# Nanobody variants against the ribonuclease P protein

The target was the protein component of ribonuclease P from Zetaproteobacteria, part of the enzyme that trims precursor tRNAs. Its site spanned a helix and neighbouring strands, with lysines and arginines lying beside hydrophobic residues.

Target sequence: MNQRFTKSFRLLSKADFAGMRKGRRISYGAIRLVYLDNKLGFSRLGLAVSRKYGNAVQRNRFKRQLRDTFRTGDYHQMSVDVLAIPMQGAEKILHPAHDFQMALGKIQRS

Starting nanobody (VHH): EVQLLESGGGEVQPGGSLRLSCAASGFTFSDYYMSWYRQAPGKQREWVSEIDVDGDTEYAESVKGRFTISRDNAKNTLYLQMSSLRAEDTAVYYCAKIAFFNYEVGPDHWGQGTLVTVKP

Predicted structure:
């Protein structure tokens, strides 16, 4: 049971994920974010990493890097649901955590 | 039944322009992101452009400044205005409906494609 991720990172429900189609977009480098304001007082992260990104090891590394970035940054005050999507394969994205951090910064300044 | 029908392809000289259209039916068009993809002979299908539900757009670097994606939600139609066409733009162009489903984001339905040929 992996309870270590429940508070600071919450998976979106299927309904919340489907609702993200109505979200605003922001991108940096090869990372796209889709986001919606929520009223929870904290932010939630969803990840949409298809098999087109890479193999299971590559996909898990991408997810870990982004979760770690989200957990250690100061993003909860935004009170947003954020869906992160790689727009290129693993071999073409050099700095996924950096791109993610820069894209999150664009939400903070908007 | 979801249907996407592309039109407007054809032959054009380098530097020329074409406007592609995609007539959509079988779903609430205004609720979905829509994208254009293309596939050149012998190559994998590649993303070209995308437009969200609010009309905000994104482009592949290779087409930025030359192509314009737009949508008319009243007519359930997606457009791609292509300008300053080059030989490398020769491809079959596909309209795609973008689904947010089961923790995946990506095309779930495609049109049959329309051929764009830029003559050398």
């Amino acid at each position: 049971m992996n309870q270590r991720f429940t508070k600071s990172f919450r998976l979106l429900s299927k309904a919340d994920f489907a609702g993200m189609r109505k979200g605003r977009r922001i991108s940096y480098g090869a990372i796209r974010l889709v986001y919606l304001d929520n009223k929870l007082g904290f932010s939630r992260l969803g990840l949409a990493v298809s098999r087109k990104y890479g193999n299971a090891v590559q996909r898990n590394r991408f997810k870990r890097q982004l979760r770690d970035t989200f957990r250690t940054g100061d993003y909860h005050q935004m009170s947003v649901d954020v869906l992160a999507i790689p727009m290129q394969g693993a071999e073409k994205i050099l700095h996924p955590a950096h791109d993610f951090q820069m894209a999150l910064g664009k939400i903070q300044r908007s | 039944e979801v249907q996407l029908l592309e039109s407007g392809g054809g032959e054009v000289q380098p530097g020329g322009s074409l406007r592609l259209s995609c007539a959509a039916s079988g779903f609430t068009f205004s609720d979905y992101y829509m994208s254009w993809y293309r596939q050149a002979p012998g190559k994998q299908r590649e993303w070209v452009s995308e437009i969200d539900v609010d009309g905000d757009t994104e482009y592949a670097e290779s087409v930025k400044g030359r192509f314009t994606i737009s949508r008319d939600n009243a007519k359930n139609t997606l457009y791609l205005q292509m300008s300053s066409l080059r030989a490398e733009d020769t491809a079959v162009y596909y309209c795609a409906k973008i689904a947010f489903f089961n923790y995946e984001v990506g095309p779930d339905h495609w049109g049959q494609g329309t051929l764009v040929t830029v003559k050398p």

All structures and outcomes here were computed by a structure prediction model, not measured, and real binding may differ. Residues are numbered sequentially along each chain, not by an antibody scheme. Each variant was made from, and compared with, the best design so far, called the baseline.

## D31E and N102P

The variant combining D31E in CDR1 with N102P in CDR3 was predicted to bind worse than the starting design. Binder D31 had formed salt bridges with target R21 and K22 and a backbone hydrogen bond to R21, while N102 had only grazed target K14 and F17. The variant could not be placed reliably, so either the longer acid or the rigid proline may have been responsible.

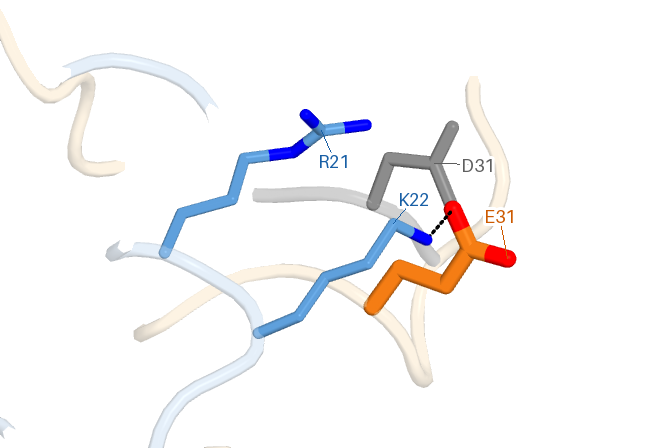
D31E beside target R21 and K22, with the old side chain in gray, the new one in orange and target residues in blue. Only one of the repeated predictions is pictured each time, with dashes for its possible hydrogen bonds; only those that persist from model to model count as bonds in the text.

## E58A

Changing CDR2 residue E58 to alanine worsened predicted binding. The glutamate had rested against target R25 and formed salt bridges with R25 and R32. Alanine offers no charge and little surface, which may explain why no dependable binding arrangement emerged on this baseline.

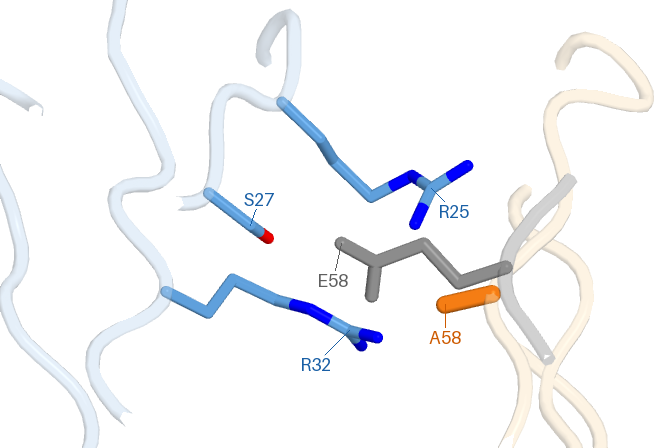
E58A with target R25, S27 and R32.

## E58A and Y103F

Paired with Y103F in CDR3, E58A was again predicted to bind worse. Binder Y103 had hydrogen-bonded to the backbone of target L12 and K14 and lain against S13, K14 and F17. Phenylalanine kept the ring without the hydroxyl, but the new contacts were uncertain. Since E58A alone had also fared worse, this said little about Y103F.

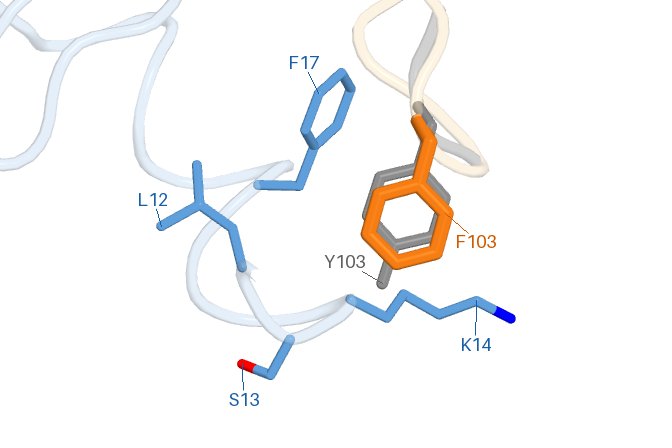
Y103F with target L12, S13, K14 and F17.

## E58Q

The milder change E58Q was also predicted to bind worse. Glutamine has roughly the shape of glutamate but cannot form its salt bridges to target R25 and R32. The complex was not modelled with confidence, suggesting that the starting design relied on that charge.

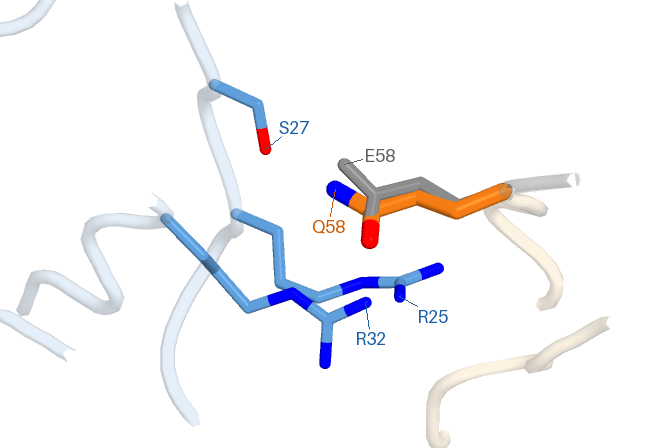
E58Q, laid onto the earlier design's pose, with target R25, S27 and R32.

## I51Y

With I51Y in CDR2, the nanobody was predicted to bind worse. Binder I51 had made no consistent contact with the target, and the variant's placement was uncertain, so the contacts did not explain the result.

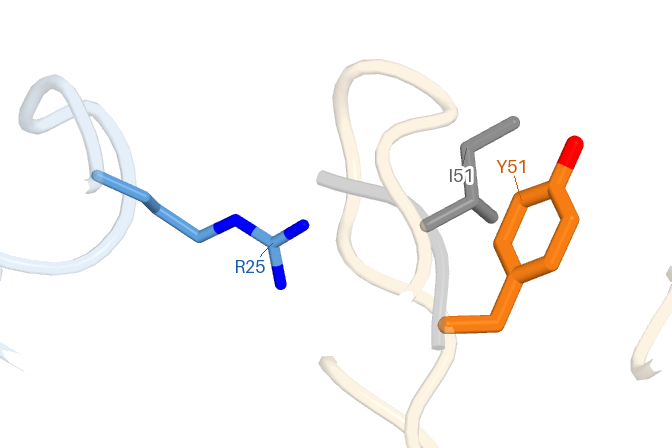
I51Y with target R25.

## Y33W

The CDR1 variant Y33W was predicted to bind far better and became the baseline. Tyrosine had lain against target R21 and R25 and hydrogen-bonded to the backbone of G23. Tryptophan kept both arginine contacts, bonded to the backbone of R21 instead, and reached target V34. Its larger ring probably suited a spot where arginine side chains met a hydrophobic surface, while still supplying a hydrogen bond donor.

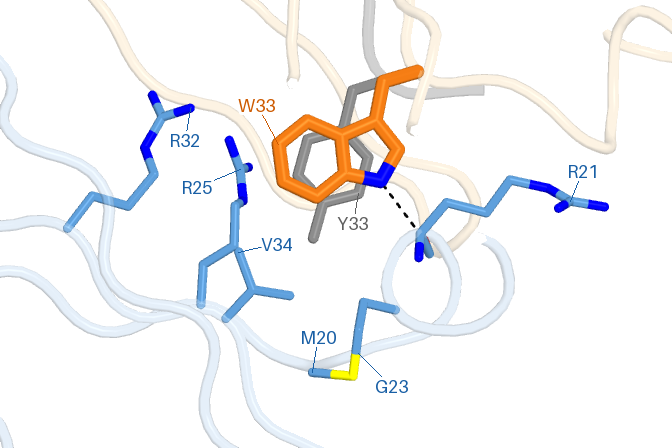
Y33W with target M20, R21, G23, R25, R32 and V34.

## F100Q

On the new baseline, F100Q in CDR3 made predicted binding far worse. The phenylalanine had nestled among target F17, A18, M20, R21 and L83, a largely hydrophobic patch. With glutamine there was no reliable model of the complex, probably because a flexible, polar amide was a poor substitute for the ring.

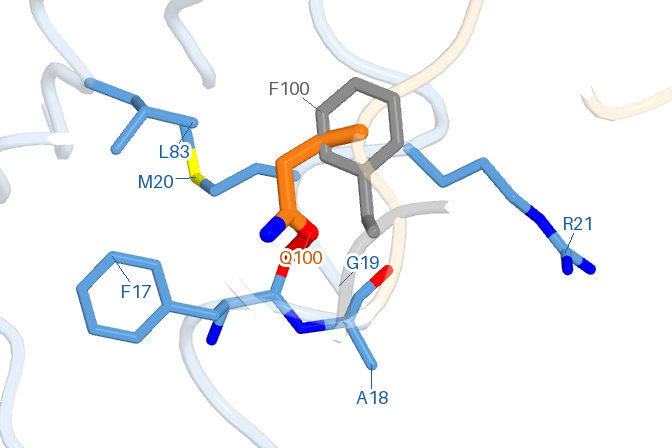
F100Q with target F17, A18, M20, R21 and L83.

## E58A and F101K

Together, E58A and the CDR3 change F101K were predicted to bind about as well as the baseline, and were not kept. Alanine gave up the salt bridges to target R25 and R32 and a hydrogen bond to S27, and only brushed R25. Binder D52 also stopped packing against R25. Binder position 101 skimmed target F17 with either side chain. W33 may have made the charge at 58 dispensable, although a contribution from F101K could not be excluded.

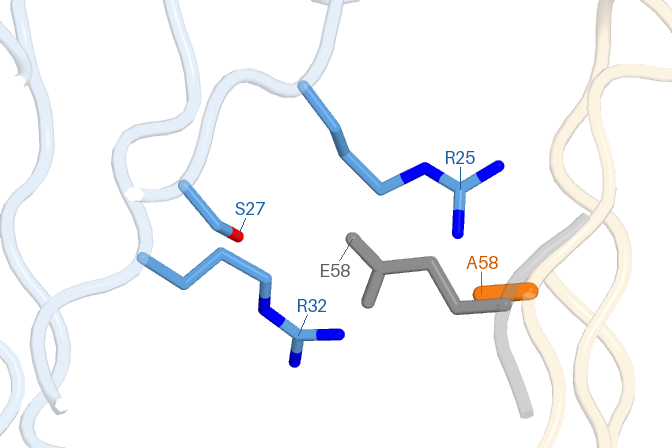
E58A with target R25, S27 and R32.

## E50Y

Predicted binding was worse after E50Y in CDR2. Salt bridges to target R25 and R32 gave way to hydrogen bonds and packing with the same arginines. Binder E58 gained packing against R32, but D56 lost its backbone hydrogen bond to R25. The added contact apparently did not repay the loss of charge beside the arginine pair.

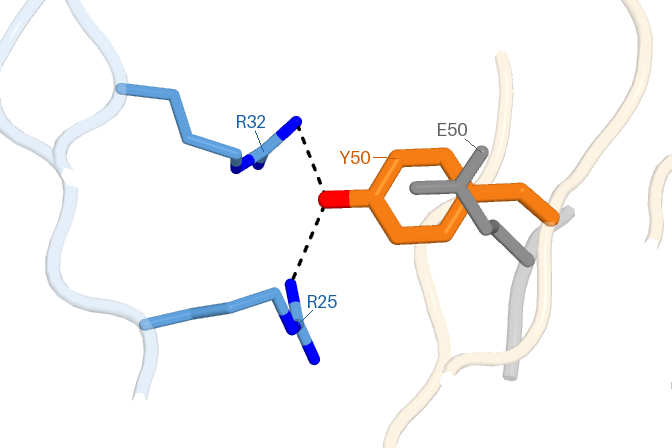
E50Y with target R25 and R32.

## V53L and F100L

A variant carrying V53L in CDR2 along with F100L was predicted to bind far worse. Binder V53 had leaned on target K22, and F100 had covered the patch around target F17, M20 and L83. Neither leucine could be positioned with confidence. Losing the aromatic ring was a plausible cause, in line with F100Q, but the changes were not tested separately.

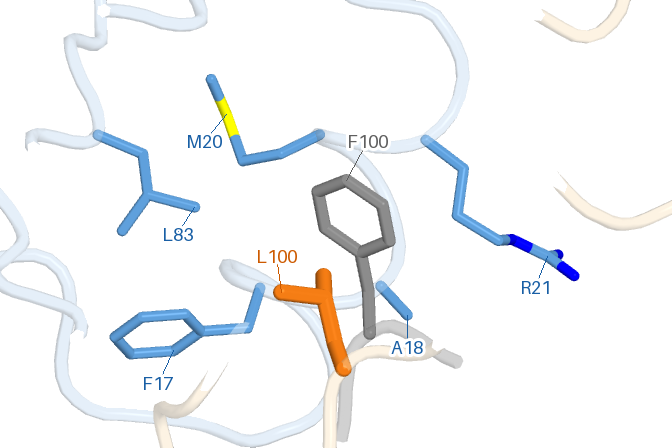
F100L with target F17, A18, M20, R21 and L83.

## D56Y and Y103G

Combining D56Y in CDR2 with Y103G gave worse predicted binding. At binder position 56, a backbone hydrogen bond to target R25 was exchanged for packing against it. Glycine at 103 lost the hydrogen bond to the backbone of target L12 and the packing against K14 and F17, leaving faint contact with F17, L47, A48 and V49. Removing that ring may have left the helix poorly covered, though D56Y could also have contributed.

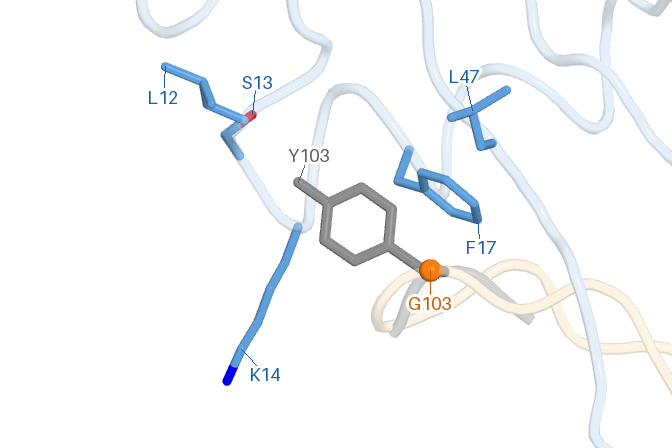
Y103G with target L12, S13, K14, F17 and L47.

## D54N and Y103F

With D54N in CDR2 and Y103F, the nanobody was predicted to bind better, and both changes joined Y33W in the baseline. Binder D54 had scarcely reached target K22, whereas asparagine hydrogen-bonded to the backbone of K22 and G23. Unlike a carboxylate, an amide can donate hydrogen bonds to backbone carbonyls.

Binder F103 lost the bond to target L12 but stayed against K14 and F17. Elsewhere, binder D56 gained a salt bridge with target R24, and V105 lost its packing against target F17. The new backbone bonds offered a plausible explanation, but neither change could be credited alone.

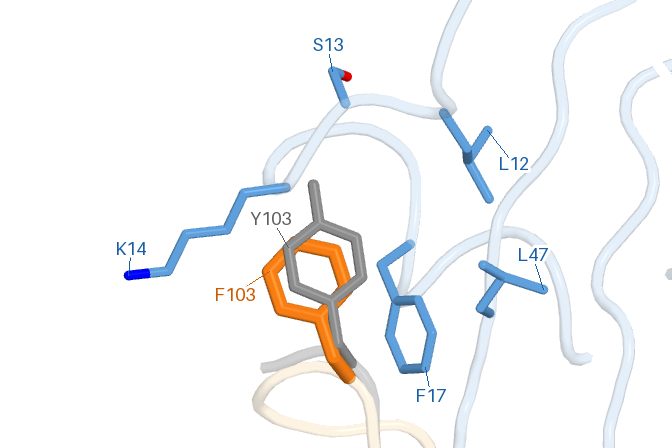
Y103F with target L12, S13, K14, F17 and L47.

## D56E

D56E left predicted binding about the same and was not adopted. The longer acid preserved the salt bridge with target R24 and the backbone hydrogen bond to R25. Binder E58 lost its packing against target R25 and its hydrogen bond to S27 at no evident cost.

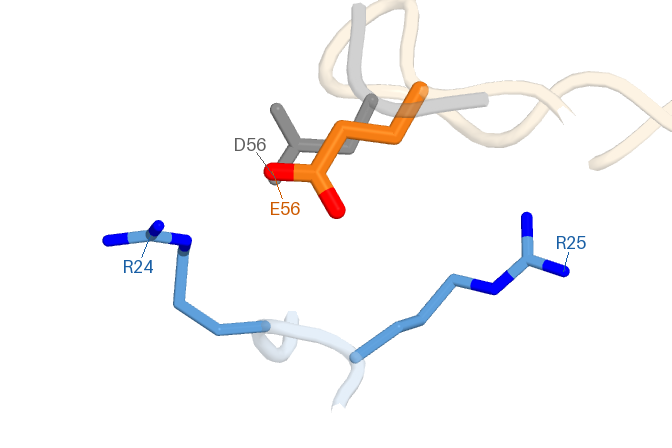
D56E with target R24 and R25.

## E58Q

On this baseline, E58Q made little difference to predicted binding, and glutamate was retained. Glutamine still lay against target R25 and hydrogen-bonded to R32, but lacked the salt bridges and the bond to S27. Binder D56 switched its salt bridge from target R24 to R25. That switch, along with the changes already adopted, may have cushioned a loss of charge that the starting design had tolerated poorly.

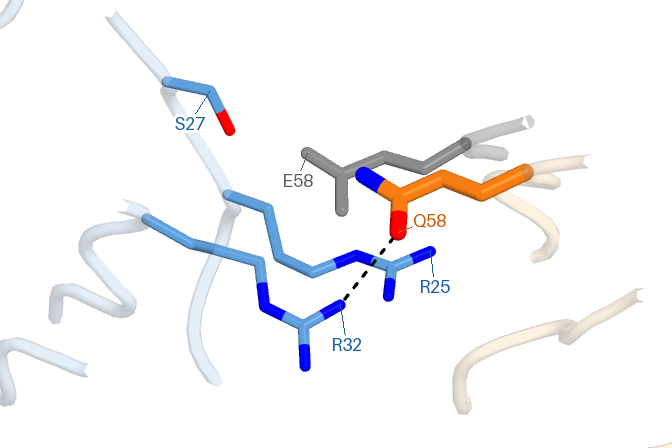
E58Q with target R25, S27 and R32.

## D56P

The D56P variant was predicted to bind worse. Proline kept the backbone hydrogen bond to target R25 but lost the salt bridge with R24, while binder V105 regained contact with target F17. Given that glutamate had been tolerated, the missing charge was a likely cause, though proline's rigidity may also have mattered.

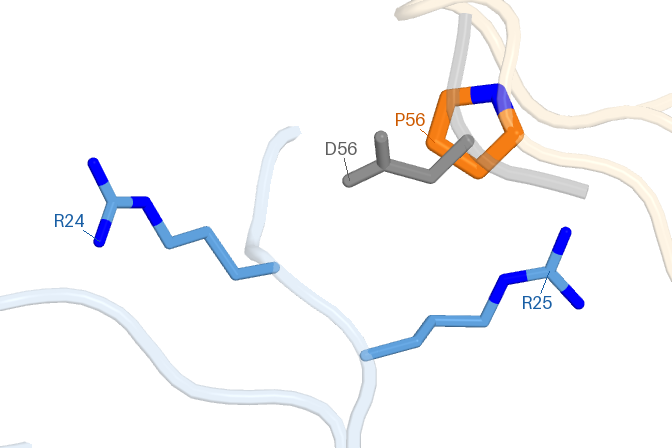
D56P with target R24 and R25.

## F101L and N102S

The neighbouring CDR3 changes F101L and N102S left predicted binding essentially unchanged and were not carried forward. Both positions only grazed target F17 before and after, and serine lost a slight contact with K14. Binder D31 gained a salt bridge with target K22. These CDR3 side chains appeared to contribute little to the interface.

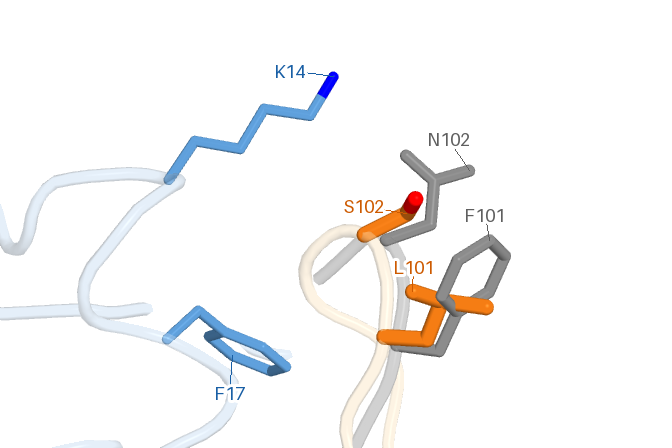
N102S and F101L with target K14 and F17.

## F100Y

Adding a hydroxyl through F100Y worsened predicted binding. The ring still met target F17, M20, R21 and L83, but no longer A18. Binder N54 lost its bond to the backbone of target K22, while V105 regained packing against target F17. The hydroxyl probably fitted the hydrophobic patch poorly, although it cost less than replacing the ring with glutamine had on the previous baseline.

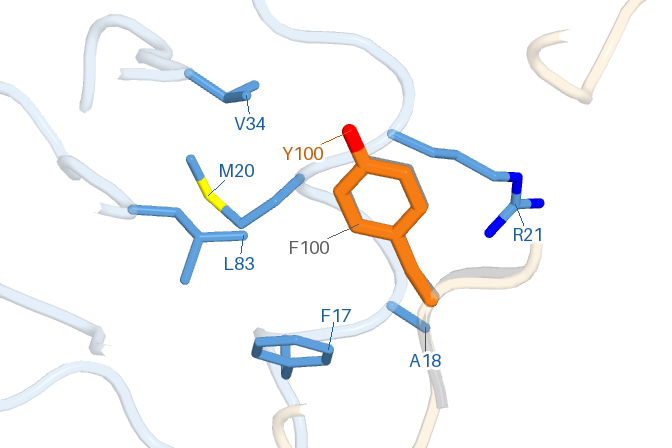
F100Y with target F17, A18, M20, R21, V34 and L83.

## F100P and N102D

The pairing of F100P with N102D was predicted to bind far worse. Proline kept none of the phenylalanine's steady contacts, and binder F101 instead settled against target M20, R21 and L83. Binder D102 gained packing and a salt bridge with target K14. In CDR2, however, N54 lost its bond to target G23 and D56 its salt bridge with target R24. CDR3 seemed to have rearranged without making up for F100, though the effects of the two changes could not be separated.

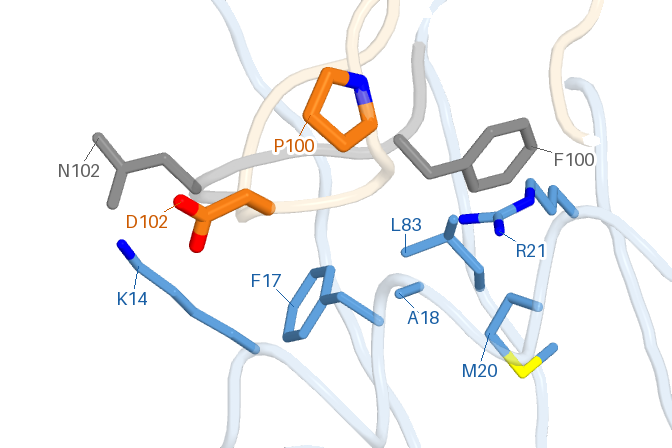
F100P and N102D with target K14, F17, A18, M20, R21 and L83.

## Y33W, D54N and Y103F together

The best design carried Y33W, D54N and Y103F. It was predicted to bind far better than the starting nanobody, with moderate confidence in the modelled interface.

Final sequence: EVQLLESGGGEVQPGGSLRLSCAASGFTFSDYWMSWYRQAPGKQREWVSEIDVNGDTEYAESVKGRFTISRDNAKNTLYLQMSSLRAEDTAVYYCAKIAFFNFEVGPDHWGQGTLVTVKP

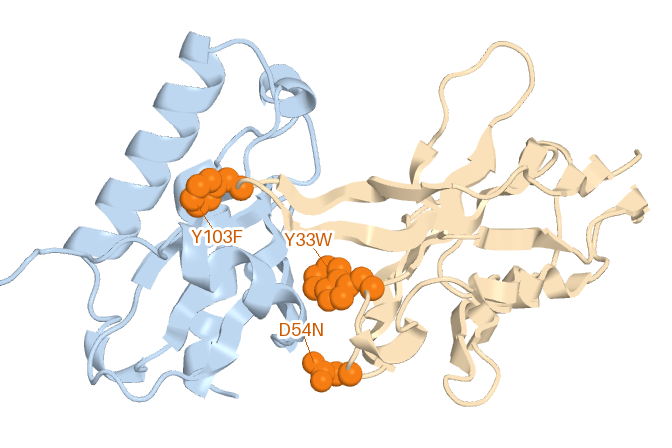
The whole final complex, with the target in pale blue, the binder in pale orange and the side chains that differ from the start as orange spheres.

## What the predictions favored

The predictions favored aromatic rings along the target's helix and adjoining hydrophobic surface. Phenylalanine at binder position 100 covered target F17, A18, M20, R21 and L83, and every variant that replaced it fared worse. Tryptophan at 33, spanning target R21, R25 and V34, was the only single change to improve predicted binding. A ring at 103 lay against target K14 and F17, and its hydroxyl was dispensable, at least alongside D54N.

In CDR2, the favored pattern was acids facing target R24, R25 and R32: glutamate at 50 and either aspartate or glutamate at 56. Glutamate at 58 mattered in the starting design but less in those carrying W33. Asparagine at 54 supplied hydrogen bonds to the backbone of target K22 and G23, though its benefit was seen only together with Y103F.

Binder positions 101 and 102 tolerated some variation. The predictions argued against polar or non-aromatic replacements at 100, tyrosine at 50 or 51, and proline at 56. Glycine at 103, tyrosine at 56 and proline at 102 also warranted caution, although each appeared only alongside another change.